# Fitting a minibinder to a response regulator

A phenylalanine sits among leucines on the surface of our target, a response regulator from Pseudomonadota, forming a greasy patch bordered by acidic side chains. A 64-residue minibinder covers it with two helices. All structures and outcomes here are computed predictions, with no binding measurements behind them.

Target: MAGKTLMLVEDNVDDIELFKLALTLSNLDSDIMVARDGPDALAMLIGKEYGPLPDVILLDLKLPRLNGLDVLRAIKGNPRTRAIPVVILTTSGERSDLETAYEIGCNSYLRKPVDFSQFNDMVRDVHRYWLNLNTAPPTPGELT

Starting binder: DRIVEIIKKLVRVLISKGISKERIAETLKDILKRNPEYDKKDVADIFKEFFGDVDVFLKVLKQQ

Modelled complex:
Amino acid sequence: MAGKTLMLVEDNVDDIELFKLALTLSNLDSDIMVARDGPDALAMLIGKEYGPLPDVILLDLKLPRLNGLDVLRAIKGNPRTRAIPVVILTTSGERSDLETAYEIGCNSYLRKPVDFSQFNDMVRDVHRYWLNLNTAPPTPGELT
Amino acid sequence: DRIVEIIKKLVRVLISKGISKERIAETLKDILKRNPEYDKKDVADIFKEFFGDVDVFLKVLKQQ
């Protein structure tokens, strides 16, 4: 998948590393943008008129400084970013988080597997679906 | 660059997350199963490097 970019919004260094290792073990060839908190994620996505945008965002709800649901709300409320698929990837089992995320407009909601083999499979499936099978929105290089 | 470095990083991260030696052995067995080109001896040597012996890993490998 040359030229495809995945954004991971995750504060836990170990989970970031496990995600990268899962991509490597599956021989998946995509660029990764990483943001470790909500404000950094929003600065990367909506802080400038220009800048690369990811083809899919994986968003953990449990983030420092800004709740992941508020990040999701900001992404879906901005015309430049609202069409980017957002896949929630979180440890949260709270029904209210699930309901609120879909209310705001997440495209998928995934619970992080504890087991690395299951986590590795999930990373491969997410990459395959959202970067290979899914029809991506038009590239915003046209700026409108 | 090498599978050895990938496996070492993985083991290091799993240890830092508190994953048991036994669970890590099962994970490495699954990786070998999915990647037959990987050298079992290299993975066993890595396991021994992190845990001081290889017995748990060898037992896990012998299980069907």
């Amino acid at each position: 998948m040359a030229g495809k970019t995945l954004m991971l919004v995750e504060d836990n260094v170990d989970d970031i590393e496990l995600f990268k290792l899962a991509l490597t073990l599956s021989n998946l060839d995509s660029d990764i943008m990483v943001a470790r908190d909500g404000p950094d994620a929003l600065a990367m996505l909506i802080g400038k008129e220009y800048g690369p945008l990811p083809d899919v965002i994986l968003l953990d709800l449990k983030l420092p400084r800004l709740n992941g649901l508020d990040v999701l709300r900001a992404i879906k409320g901005n015309p430049r970013t609202r069409a980017i698929p957002v896949v929630i990837l979180t440890t949260s089992g709270e029904r209210s988080d699930l309901e609120t995320a879909y209310e705001i407009g997440c495209n998928s909601y995934l619970r992080k597997p504890v087991d690395f083999s299951q986590f590795n499979d999930m990373v491969r499936d997410v990459h395959r679906y959202w970067l290979n099978l899914n029809t991506a929105p038009p590239t915003p290089g046209e700026l409108t | 660059d090498r599978i050895v470095e990938i496996i070492k990083k993985l083991v290091r991260v799993l240890i830092s997350k508190g994953i048991s030696k036994e669970r890590i052995a099962e994970t490495l067995k699954d990786i070998l199963k999915r990647n037959p080109e990987y050298d079992k001896k290299d993975v066993a040597d890595i396991f021994k490097e992190f845990f001081g012996d290889v017995d748990v890993f060898l037992k896990v490998l012998k299980q069907q």

Every change is to the binder, and each mutant is compared with the baseline, the best design so far.

## 1. p.Ile3Phe and p.Arg23His

Binder Ile3, in helix 1, has no steady target contact; Arg23, in helix 2, forms a salt bridge with target Asp115. The mutant is predicted to bind about equally well, so the baseline stays. Neither new residue holds a contact, suggesting the bridge is dispensable.

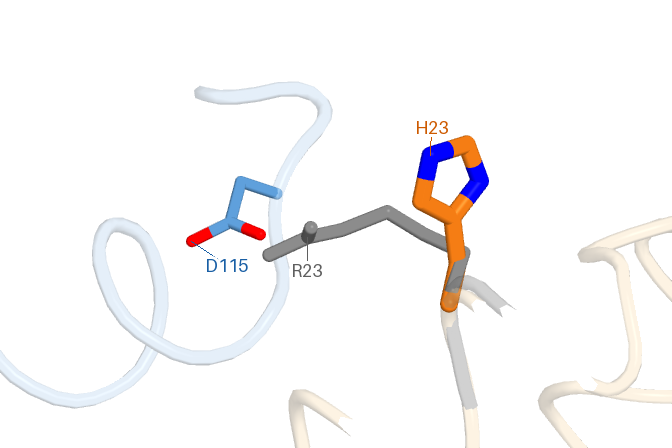
p.Arg23His beside target Asp115, with the old side chain gray, the new one orange and the target blue. Here and below, any dashes link polar atoms that lie close in one sampled model; the description keeps to bonds found in a majority of the models.

## 2. p.Val13Thr

Binder Val13, in helix 1, rests against target Asp14 and Leu18. With this change, predicted recognition improves, giving a new baseline. Threonine keeps both contacts, and binder Leu14 now meets target Leu18. A valine-like shape bearing a hydroxyl may suit this border between acidic and greasy surfaces.

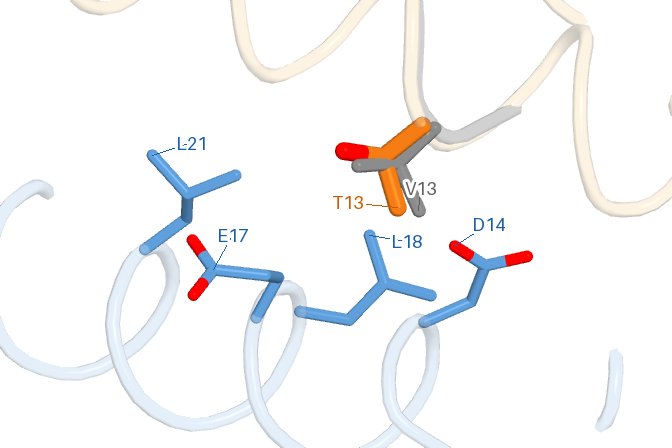
p.Val13Thr among target Asp14, Glu17, Leu18 and Leu21.

## 3. p.Arg23His

In this baseline, binder Arg23 only grazes target Val114. Predicted affinity holds roughly steady, and the change is left behind. Histidine hydrogen-bonds to target Asp115, apparently to little benefit.

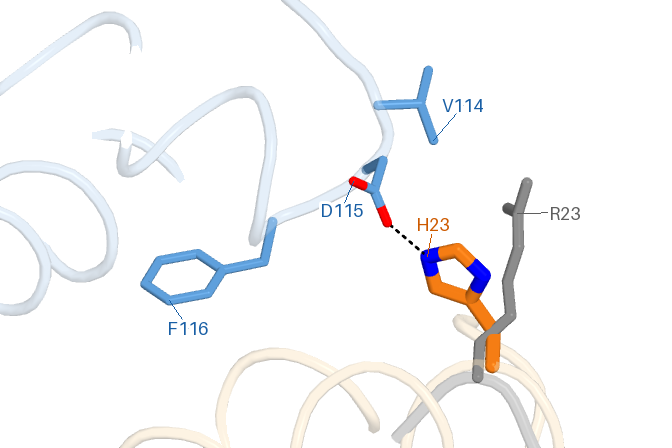
p.Arg23His near target Val114, Asp115 and Phe116.

## 4. p.Lys9Met and p.Ser16Met

On helix 1, binder Lys9 pairs with target Glu17 and lies against target Leu21, while binder Ser16 hydrogen-bonds to target Asp14. Of the two designs, the better predicted binder is the baseline, which stays. Met9 keeps the leucine contact but loses the salt bridge, and Met16 merely brushes the aspartate. Either lost polar interaction could explain the decline.

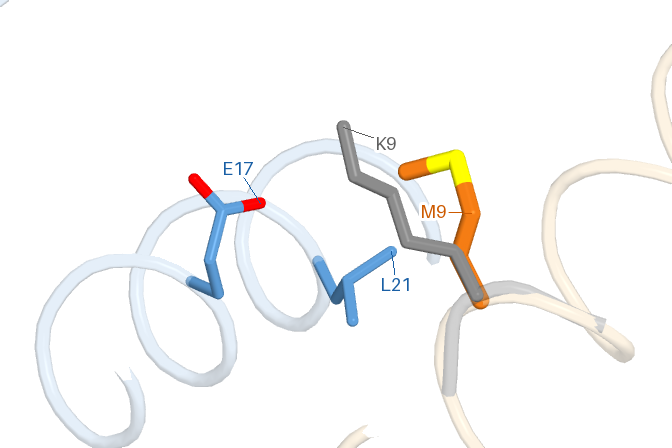
p.Lys9Met beside target Glu17 and Leu21.

## 5. p.Ser16Arg, p.Ile31Val and p.Val43Thr

Binder Ser16 hydrogen-bonds to target Asp14, Ile31 in helix 2 skims target Leu25, and Val43 in helix 3 has no steady contact. The mutant is expected to bind more tightly and becomes the baseline. Arg16 forms a salt bridge with target Asp14, while binder Val31 and Tyr38 settle against target Leu25. Charge pairing and snugger packing may both help, though no change is isolated.

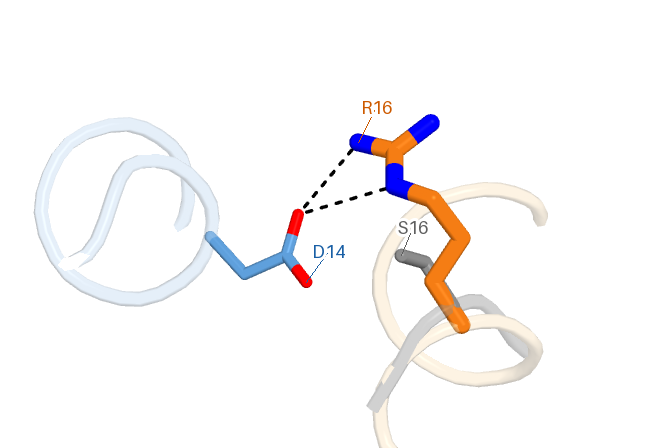
p.Ser16Arg beside target Asp14.

## 6. p.Arg2Pro and p.Asp53Ser

Binder Arg2, early in helix 1, grazes target Thr24; binder Asp53, in a loop, has no lasting contact. The predicted effect is about neutral, and the baseline stands. Neither replacement engages the target, so there was probably little to lose.

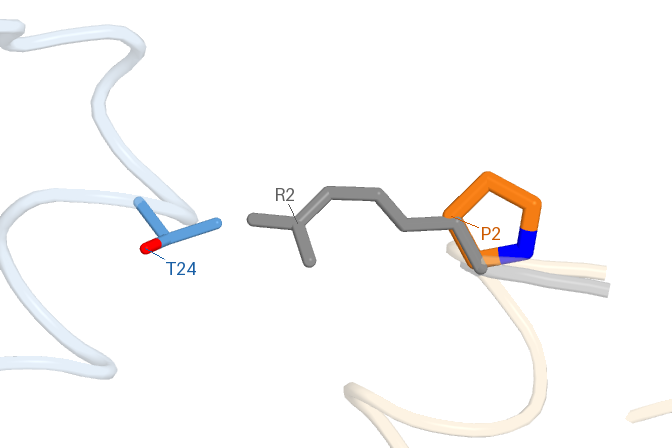
p.Arg2Pro near target Thr24.

## 7. p.Lys9Arg and p.Leu10Ser

Binder Lys9 contacts target Glu17 and Leu21, and its neighbour Leu10 nestles against target Leu21 and Phe116. The mutant is predicted to bind far worse and is dropped. No reliable bound arrangement emerges. A small polar serine facing the greasy patch is the likelier culprit, since arginine preserves lysine's charge.

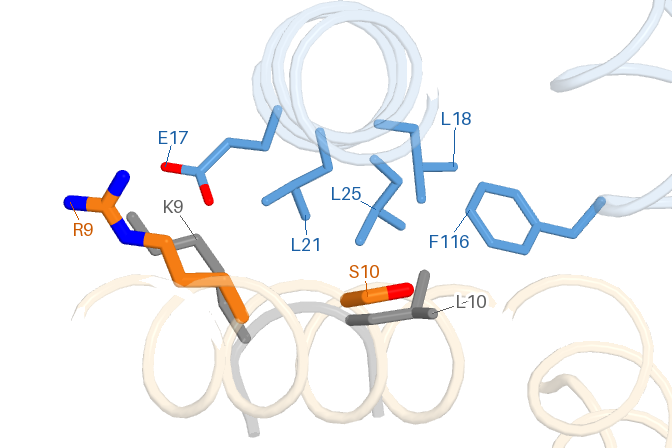
p.Leu10Ser and p.Lys9Arg with target Glu17, Leu18, Leu21, Leu25 and Phe116.

## 8. p.Ile3Glu and p.Lys9Arg

Binder Ile3 has no steady partner, while Lys9 bridges to target Glu17 and leans on target Leu21. With these changes, predicted recognition improves, and both enter the baseline. Arg9 keeps lysine's contacts, Glu3 gains none, and binder Thr13 now reaches target Glu17. That closer fit may help, but neither change can take sole credit. Arginine's acceptability here further implicates serine in mutant 7.

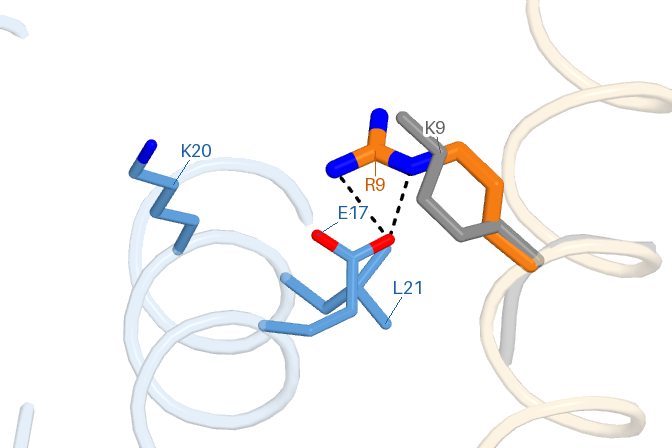
p.Lys9Arg beside target Glu17, Lys20 and Leu21.

## 9. p.Asp30His

Binder Asp30, in helix 2, hydrogen-bonds to target Ser117. Computed affinity stays about level, so aspartate remains. Histidine rests on that serine and hydrogen-bonds to target Asn120 instead, plausibly an even trade.

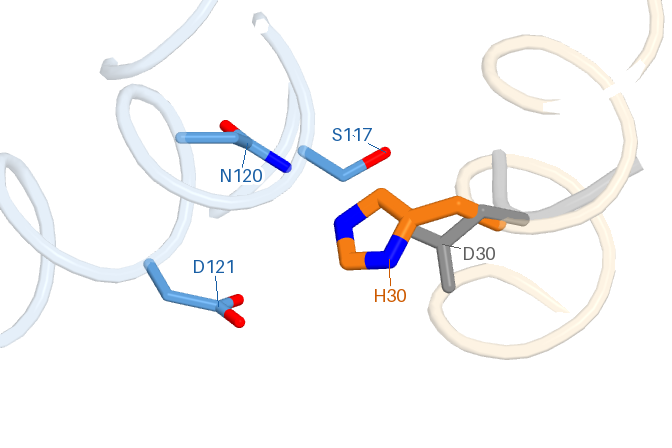
p.Asp30His among target Ser117, Asn120 and Asp121.

## 10. p.Arg2Pro, p.Arg9Pro and p.Arg16Gln

Binder Arg2 brushes target Thr24, while binder Arg9 and Arg16 pair with target Glu17 and Asp14, respectively. The baseline is by far the better predicted binder and is retained. Both salt bridges vanish: Pro9 keeps only target Leu21, and Gln16 hardly reaches the aspartate. Pro2, tolerated earlier, holds no contact. Lacking a backbone NH, proline at position 9 may also distort the middle of helix 1.

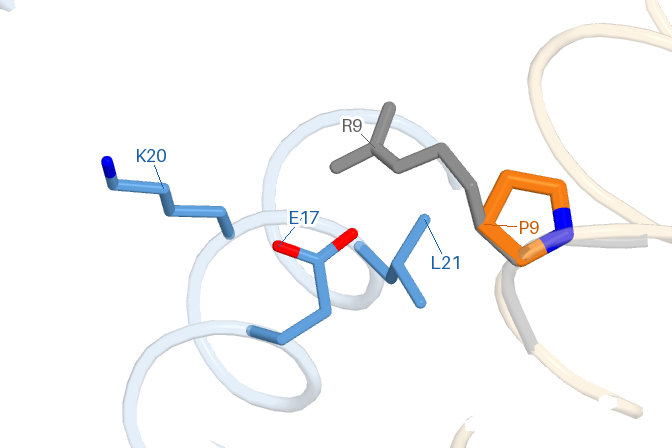
p.Arg9Pro beside target Glu17, Lys20 and Leu21.

## 11. p.Thr13Asn, p.Val31Met and p.Arg34Asn

Binder Thr13 touches target Asp14, Glu17 and Leu18. On helix 2, Val31 meets target Leu25, and Arg34 pairs with target Asp121 near the like-charged target Arg124. The mutant is expected to bind far more weakly and is discarded. Its placement on the target is uncertain; poorer fit at 13 or 31, or the lost charge at 34, could be responsible.

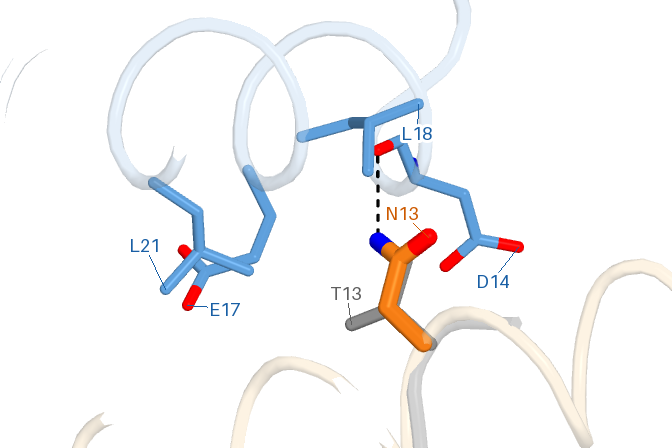
p.Thr13Asn among target Asp14, Glu17, Leu18 and Leu21.

## 12. p.Arg23Glu

Binder Arg23 lightly touches target Val114 and Asp115. The computed verdict is roughly neutral, leaving the baseline in place. Glutamate makes no stable contact, and tolerance of a charge reversal suggests this position is peripheral.

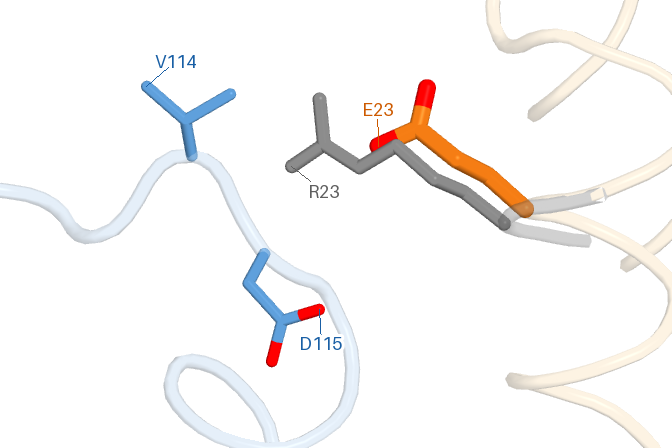
p.Arg23Glu near target Val114 and Asp115.

## 13. p.Asp1Ser, p.Ile6Val and p.Arg9Lys

The binder's terminal Asp1 has no steady contact. On helix 1, Ile6 covers target Thr24 and Leu25, and Arg9 meets target Glu17 and Leu21. Modelled binding is much the same, so nothing carries forward. Val6 keeps only target Leu25, and binder Thr13 loses target Glu17. Lys9 preserves arginine's contacts, suggesting that either positive side chain can serve.

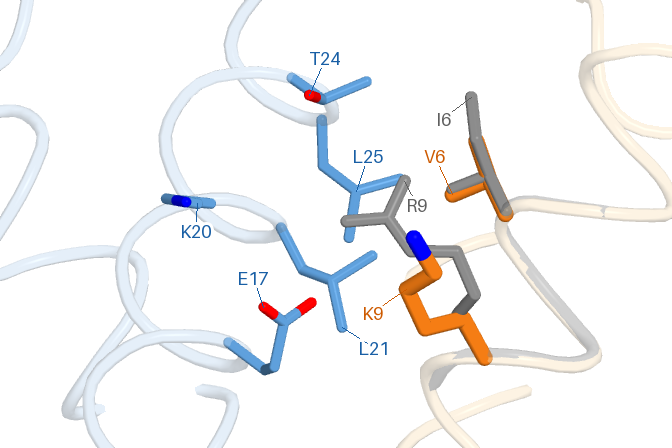
p.Arg9Lys and p.Ile6Val with target Glu17, Lys20, Leu21, Thr24 and Leu25.

## 14. p.Leu10Ile, p.Leu14Tyr and p.Arg23Asn

Binder Leu10 sits against target Leu21 and Phe116, binder Leu14 meets target Leu18, and binder Arg23 skims target Val114 and Asp115. With these changes, predicted recognition deteriorates sharply, and the baseline stays. Ile10 keeps its partners, Asn23 has none, and Tyr14 adds contact with target Phe116, including a hydrogen bond to its backbone. The contacts don't explain the loss; tyrosine's bulk or isoleucine's branching might strain the fit.

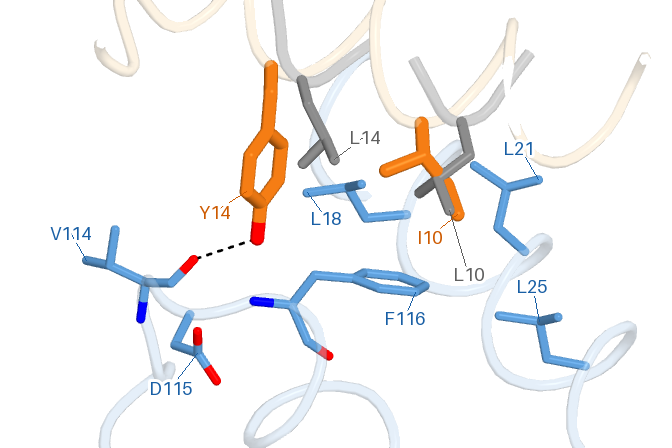
p.Leu14Tyr and p.Leu10Ile with target Leu18, Leu21, Leu25, Val114, Asp115 and Phe116.

## 15. p.Thr13Arg

Binder Thr13 lies among target Asp14, Glu17 and Leu18. Predicted affinity falls steeply, so threonine stays. Arginine keeps those neighbours and even adds a salt bridge to the aspartate, so contacts alone miss the cause. The spot may be too cramped for a long, charged side chain.

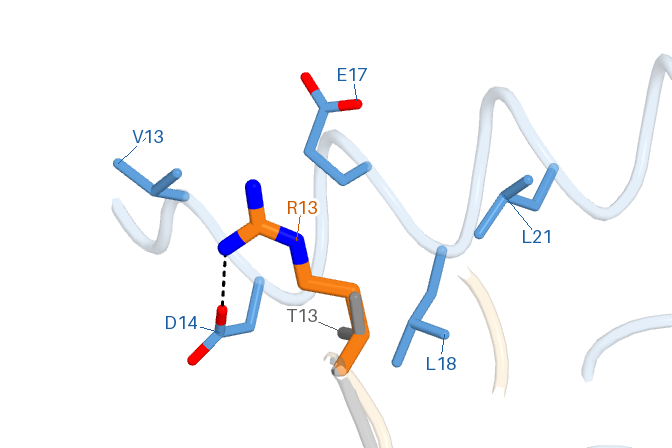
p.Thr13Arg among the target's Val13, Asp14, Glu17, Leu18 and Leu21.

## 16. p.Asp30Glu and p.Arg34Lys

Binder Asp30 hydrogen-bonds to target Ser117, and binder Arg34 pairs with target Asp121. Neither design is clearly the better predicted binder, so the baseline continues. Glu30 loses the hydrogen bond, which seems to matter little. Lys34 retains both the salt bridge and the like-charged neighbour, target Arg124.

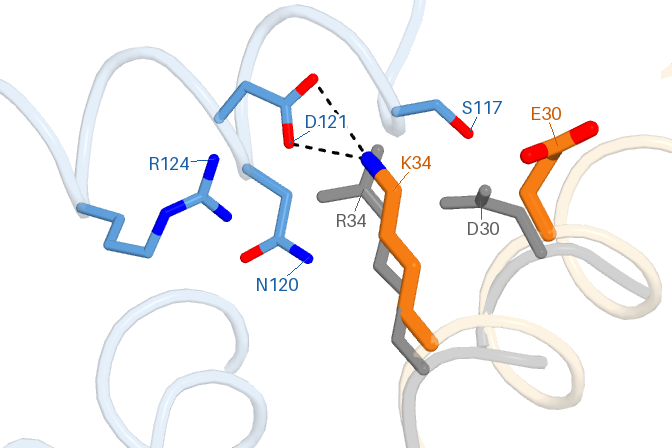
p.Arg34Lys and p.Asp30Glu with target Ser117, Asn120, Asp121 and Arg124.

## 17. p.Thr13Lys and p.Lys17Asn

Binder Thr13 and Lys17, on helix 1, both touch target Asp14 and Leu18; the lysine also pairs with target Asp15. The mutant is expected to bind far less tightly and is set aside. No dependable complex is modelled. Crowding at 13 would echo mutant 15, though removing the charge at 17 may contribute.

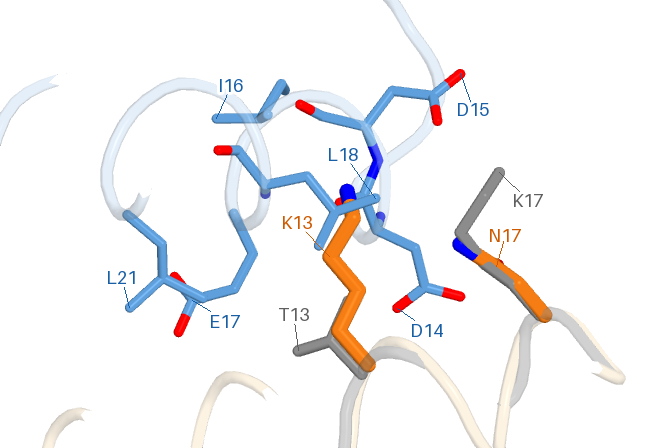
p.Thr13Lys and p.Lys17Asn laid onto the baseline's pose, with target Asp14, Asp15, Ile16, Glu17, Leu18 and Leu21.

## What this target wants

The best design is mutant 8, predicted to bind far better than the start. It carries p.Ile3Glu, p.Lys9Arg, p.Val13Thr, p.Ser16Arg, p.Ile31Val and p.Val43Thr.

Final binder: DREVEIIKRLVRTLIRKGISKERIAETLKDVLKRNPEYDKKDTADIFKEFFGDVDVFLKVLKQQ

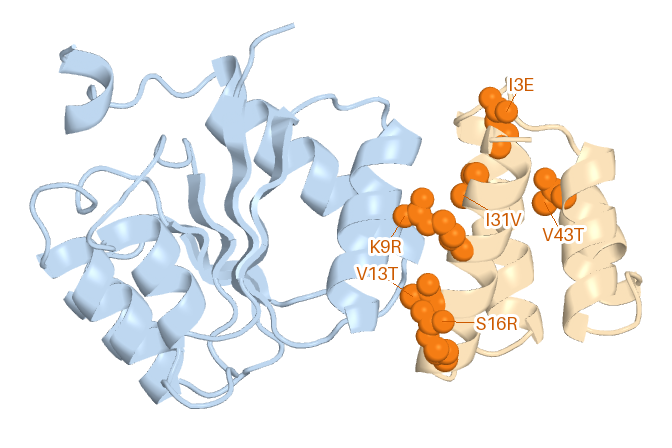
The final complex, with the target pale blue, the binder pale orange and side chains that differ from the start as orange spheres.

The predictions favor a hydrophobic centre. Binder Leu10 and Leu14 cover target Leu18, Leu21 and Phe116, with binder Thr27 also against the phenylalanine. Binder Ile6, Val31 and Tyr38 surround target Leu25.

Around that centre, they favor positive side chains at binder positions 9, 16, 17 and 34, facing target Glu17, Asp14, Asp15 and Asp121, respectively, although the evidence comes from combined changes. Binder position 13 does best with compact threonine despite its acidic neighbours, while positions 23 and 30 appear tolerant.

The predictions argue against long, charged residues at 13, even when they add a salt bridge. More tentatively, they disfavor serine at 10, proline at 9, tyrosine at 14 together with isoleucine at 10, and removing the positive charges that meet the target's acidic rim.